The target is a bacterial flavin reductase-like protein.

Target sequence: MEFFDKKYEIFKMFNRQWGLATAGNIQDFDGCTISWGSLGDLWGEIDNGRYIVTIYIHPDRYTHKYLQSNDYFSVSFFDKNYKSDLGILGTESKRDGDKFALTSLTPVEKSNTVIFEEANLTFICKKIYYEQFNVKNIAPDVLVNIYTGGKEPHFQYIGEIVDVIDKR

Starting minibinder: GEETVKVKYLIRPNKIRLVLKLEDNTFLANELVSKKDFKKGLKEIAEELFPDFEELVKEASEAIEEEIRTSSKPSVSGQVVAKAKR

Every structure and binding outcome here comes from computation rather than experiment.

## Arginine to lysine at 17

What does R17K do on the binder's second strand? The modelled interface improves greatly, and this mutant becomes the current lead.

Like the arginine, K17 forms a salt bridge with the target's E92 and packs against its L102. Both side chains suit that pair, with a positive tip for the acid and a greasy stem for the leucine. The new contacts arise elsewhere: the binder's D24 hydrogen-bonds through backbone to target N81, and its N25 to target D85. The slimmer lysine may let that loop settle more closely.

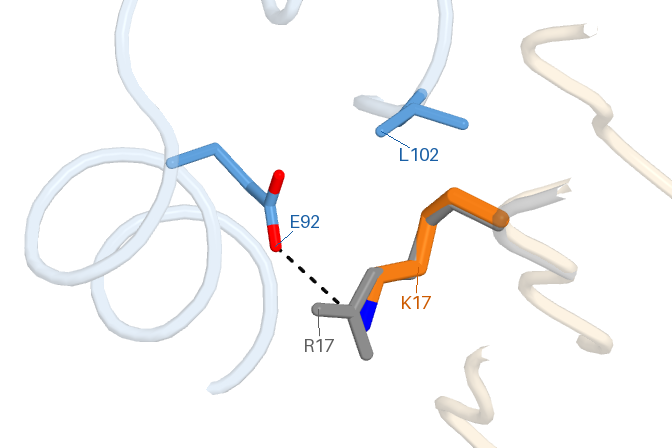
R17K beside target E92 and L102, with the old side chain gray, the new one orange and target residues blue. These views use one predicted model apiece and draw its polar contacts as dashes; a bond that most other predictions lack is treated as absent in the text.

## Tyrosine to asparagine at 9

How does Y9N, on the first strand, fare? It is a much poorer predicted binder, with no reliable bound arrangement.

Y9 only grazes the target's L102, so lost contact explains little. The aromatic ring may support the binder's own fold, and asparagine is less inclined to form a strand.

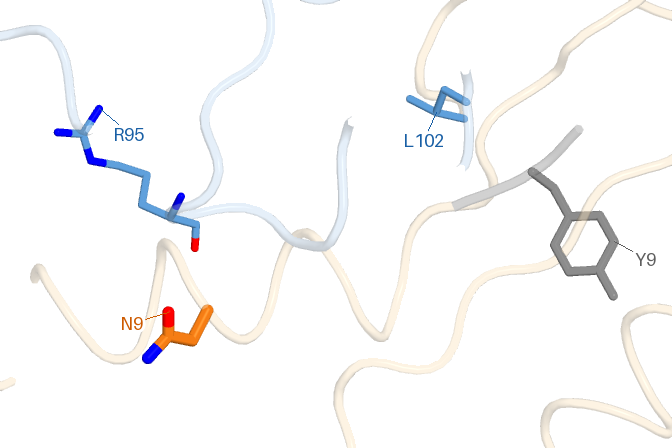
Y9N overlaid on the current lead's pose, with target R95 and L102.

## Lysine to glutamate at 21

What follows from K21E, on the second strand? The predicted effect is strongly negative.

K21 makes a salt bridge with the target's D85 and a hydrogen bond to its S104, whereas the mutant cannot be placed with confidence. Reversing the charge would set one acid against another, probably turning attraction into repulsion.

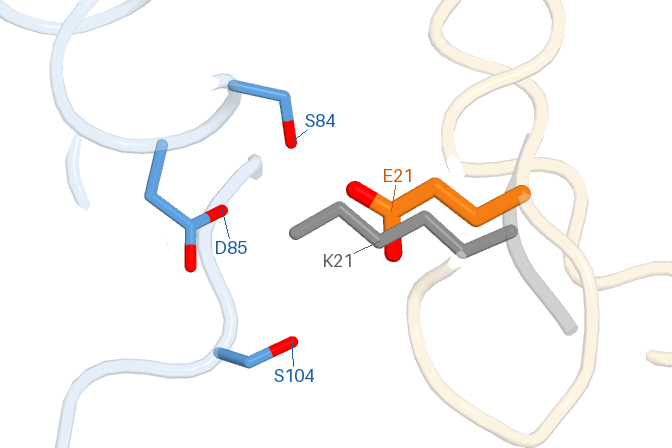
K21E with target S84, D85 and S104.

## Lysine to valine at 8

What happens with K8V, on the first strand? It underperforms badly in silico.

K8 lies against the target's L102 and T103 and hydrogen-bonds to the T103 backbone. With valine, no convincing complex emerges. Valine suits strands, but it may be too short to cover this stretch of the target, and it has no polar tip.

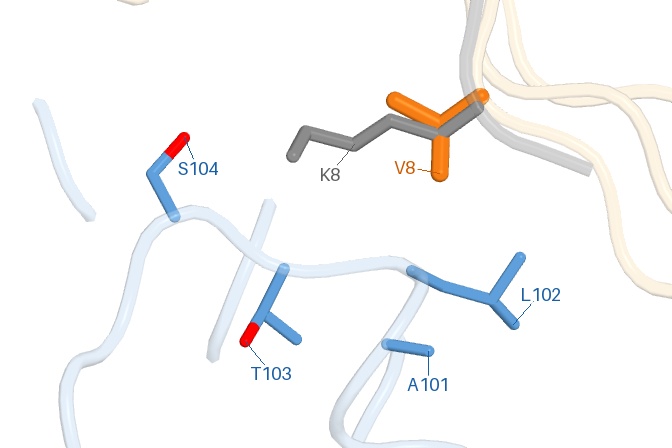
K8V with target A101, L102, T103 and S104.

## Aspartate to glutamate at 37

Where does D37E, in a binder loop, leave the design? It is predicted to improve binding, and it joins R17K in the current lead.

Neither acid keeps steady contact with the target. Elsewhere, the binder's F27 extends its packing from target S84 to D85 and I88. The longer side chain may subtly adjust the binder's shape, though any link is indirect.

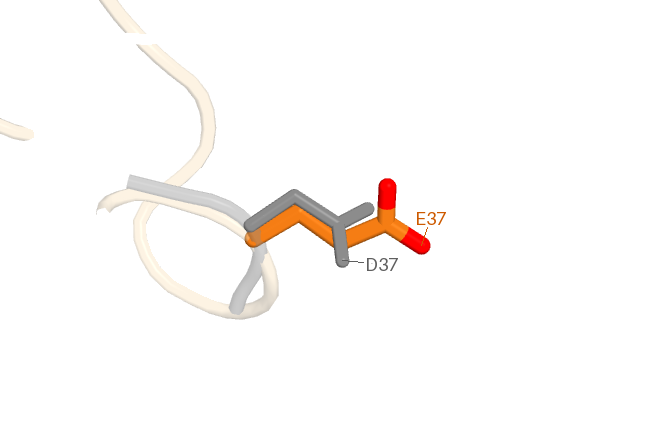
D37E, with no target residue near enough to draw.

## Leucine at 8, arginine at 21

What do the strand mutations K8L and K21R do together? The modelled interface deteriorates sharply.

L8 still packs against the target's L102. R21 keeps the salt bridge to target D85, while its hydrogen bond moves from S104 to S84. The binder's N25, however, loses its hydrogen bonds to target D85, S104 and the N81 backbone, and now merely rests against S104. The bulkier arginine may disturb that network, but neither mutation can be blamed alone.

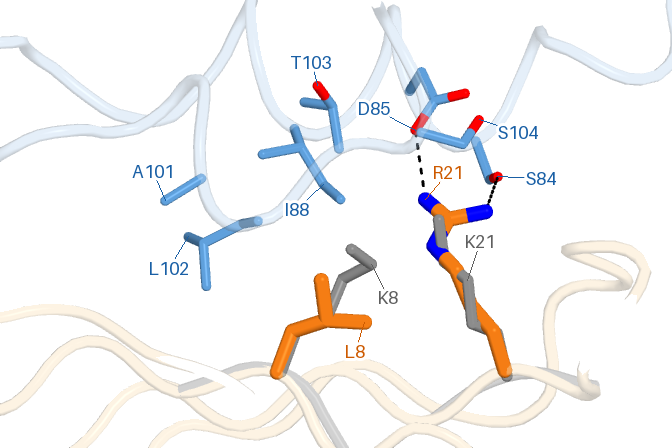
K21R and K8L with target S84, D85, I88 and A101 through S104.

## Glutamine at 27, glutamate at 51

How do the loop mutations F27Q and P51E fare as a pair? This mutant outperforms the current lead in silico, and both mutations are carried forward.

F27 packs against the target's S84, D85 and I88, whereas Q27 keeps only S84. The binder's K21 also shifts its hydrogen bond from target S104 to S84. Position 51 has no stable target contact before or after. A polar amide may suit the neighborhood of a serine and an aspartate, but the gain could come from either mutation.

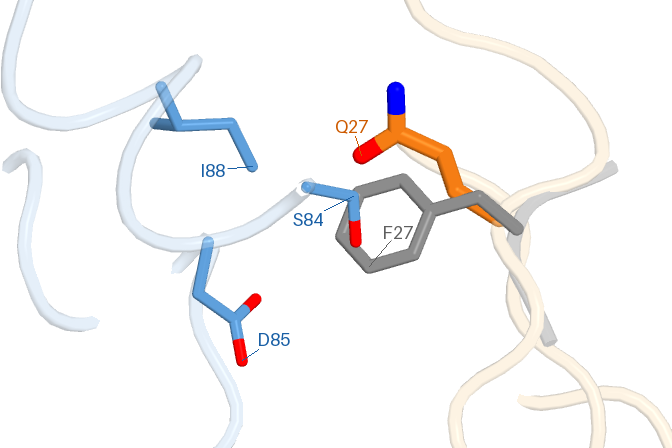
F27Q with target S84, D85 and I88.

## Isoleucine at 10, glutamate at 21

What about L10I and K21E, on neighboring strands? Together they are predicted to impair binding severely, and the bound position becomes uncertain.

In the current lead, L10 packs against the target's G97 and L102, while K21 bonds with its S84 and D85. K21E was very damaging alone in an earlier design, so the charge reversal could account for this result. We learn little about isoleucine at 10.

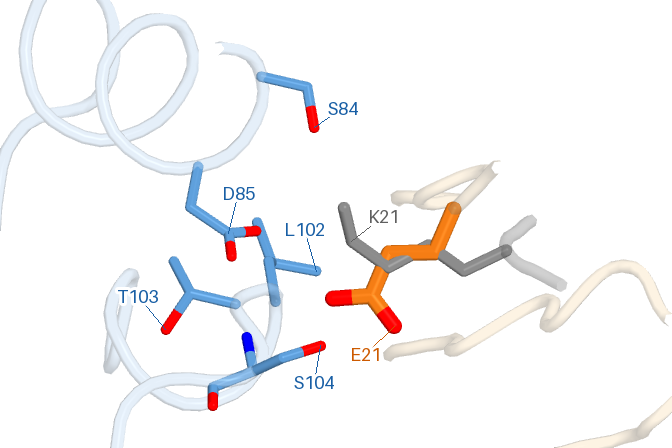
K21E overlaid on the current lead's pose, with target S84, D85, L102, T103 and S104.

## Isoleucine to valine at 11

What is the effect of I11V, on the first strand? The mutant is a far poorer predicted binder.

Neither residue consistently touches the target, so contacts offer no explanation. Removing a methyl group might loosen the binder's internal packing next to L10 and R12, which both meet the target.

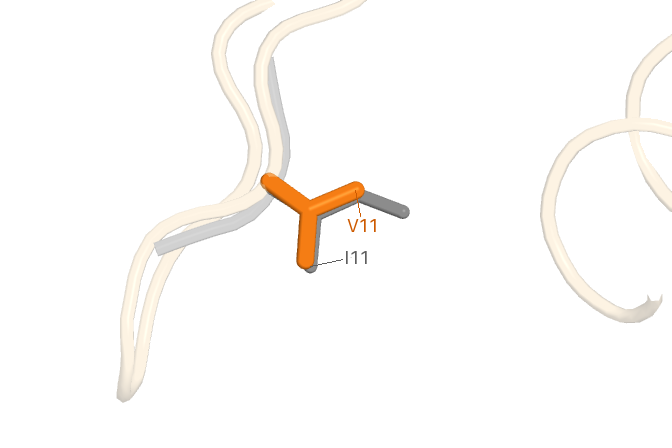
I11V, with no target residue close enough to show.

## Leucine to phenylalanine at 20

How does the design respond to L20F, on the second strand? The predicted effect is positive, and the mutant takes over as the current lead.

Position 20 makes no lasting target contact with either side chain. Since strand residues alternate in direction, it probably points away from the face carrying the binder's V19 and K21. A larger ring could brace that strand from behind.

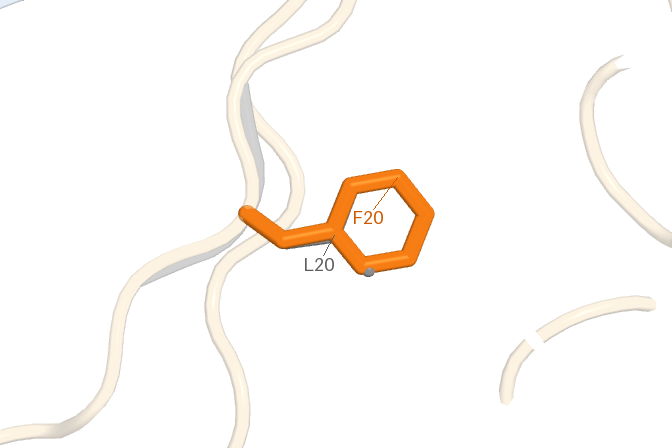
L20F, with no target residue in drawing range.

## Lysine to phenylalanine at 21

What comes of K21F? It falls far short of the current lead in silico.

The ring packs against the target's L102 and T103, giving up the lysine's bonds to S84 and D85. The binder's Q27 gains a hydrogen bond to target S84, and its N25 gains packing on S104. Meanwhile, binder K8 loses its packing on target T103, R12 leaves target D96, and N25 loses its bond to the target's N81 backbone. Hydrophobic contact seems a poor substitute for the salt bridge.

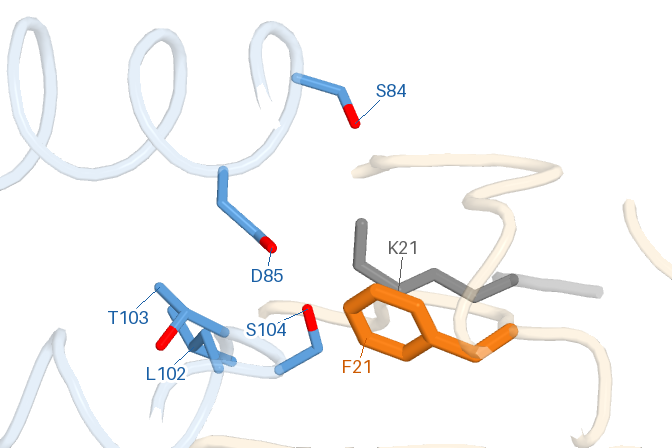
K21F with target S84, D85, L102, T103 and S104.

## Lysine to glutamate at 58

What does K58E do in the binder's second helix? Predicted binding is essentially unchanged, and the current lead keeps K58.

Neither side chain steadily engages the target. Charge reversal is probably tolerated here because it has no target partner to disturb.

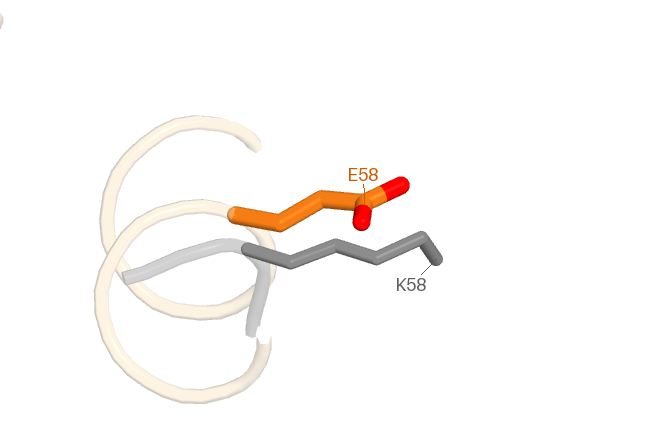
K58E, with no target residue near enough to include.

## Isoleucine at 12, aspartate at 75

What happens when the loop mutations R12I and S75D are combined? The modelled interface deteriorates drastically, leaving no trustworthy docked structure.

R12 forms a salt bridge with the target's E92 and packs against its D96, while S75 brushes target D96, G97 and D98. The mutant removes a positive charge and adds a negative one beside this acidic loop. Both look unfavorable, but their effects cannot be separated.

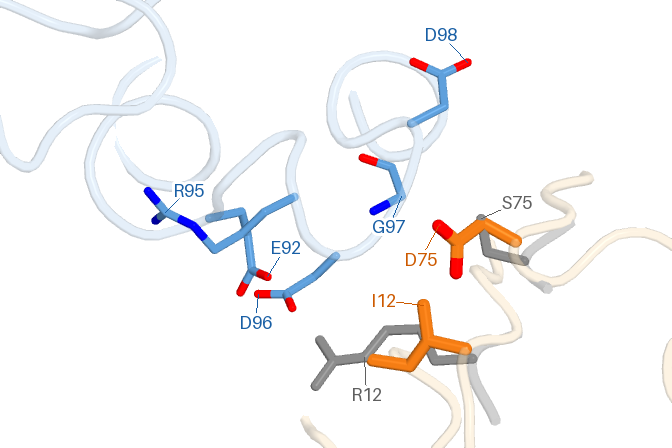
S75D and R12I overlaid on the current lead's pose, with target E92 and R95 through D98.

## Asparagine to leucine at 25

How does N25L, in the loop after the second strand, fare? It is predicted to impair binding heavily.

N25 packs against the target's Y82 and hydrogen-bonds to its D85, S104 and N81 backbone. The mutant finds no dependable placement. Leucine is similar in size, but its side chain cannot donate or accept hydrogen bonds, which this polar site appears to need.

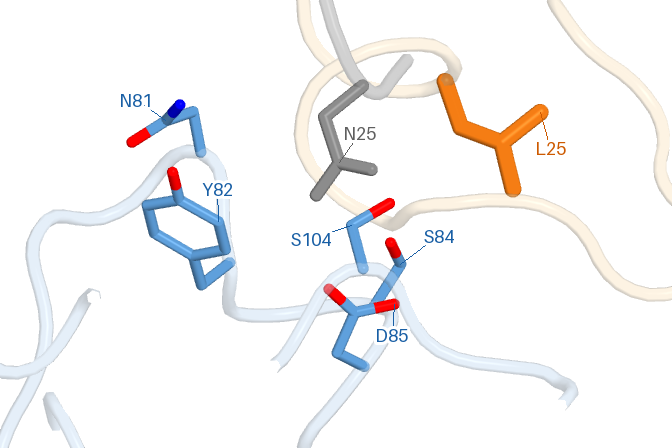
N25L overlaid on the current lead's pose, with target N81, Y82, S84, D85 and S104.

## Lysine to histidine at 21

What does K21H bring? The predicted effect is markedly negative.

H21 only skims the target's S84, D85 and L102, losing the lysine's hydrogen bond and salt bridge. The binder's K8 gains a hydrogen bond to target S104, but its N25 stops packing against target Y82. Shorter and usually uncharged, histidine seems unable to do the lysine's job.

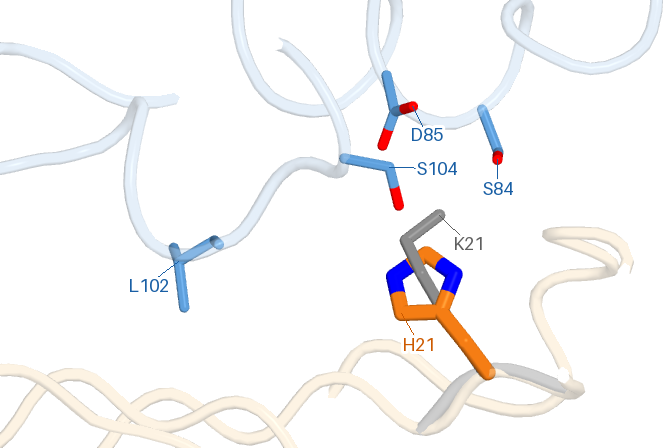
K21H with target S84, D85, L102 and S104.

## What this target wants

The best design carries R17K, L20F, F27Q, D37E and P51E. It is a far better predicted binder than the starting design, with a confidently modelled interface.

Final sequence: GEETVKVKYLIRPNKIKLVFKLEDNTQLANELVSKKEFKKGLKEIAEELFEDFEELVKEASEAIEEEIRTSSKPSVSGQVVAKAKR

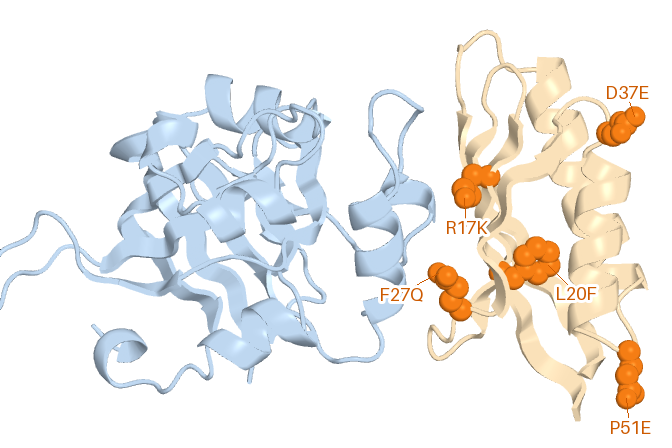
The final complex, with the target pale blue, the binder pale orange and side chains that differ from the start as orange spheres.

The predictions favor a hydrophobic center flanked by positive charges. The binder's L10 and V19 cover the target's L102, also reaching its G97 and I88 respectively, while the long binder K8 lies along target L102 and T103. On one flank, binder R12 and K17 pair with target E92, with lysine preferred to arginine at 17. On the other, binder K21 pairs with target D85, N25 anchors a hydrogen-bond network, and Q27 rests on target S84.

Behind that face, the predictions favor keeping the binder's Y9, I11, F20 and E37. They disfavor acidic, aromatic or histidine replacements for K21, valine at 8 and leucine at 25. Less certainly, they also argue against making the binder more negative opposite the target's acidic loop.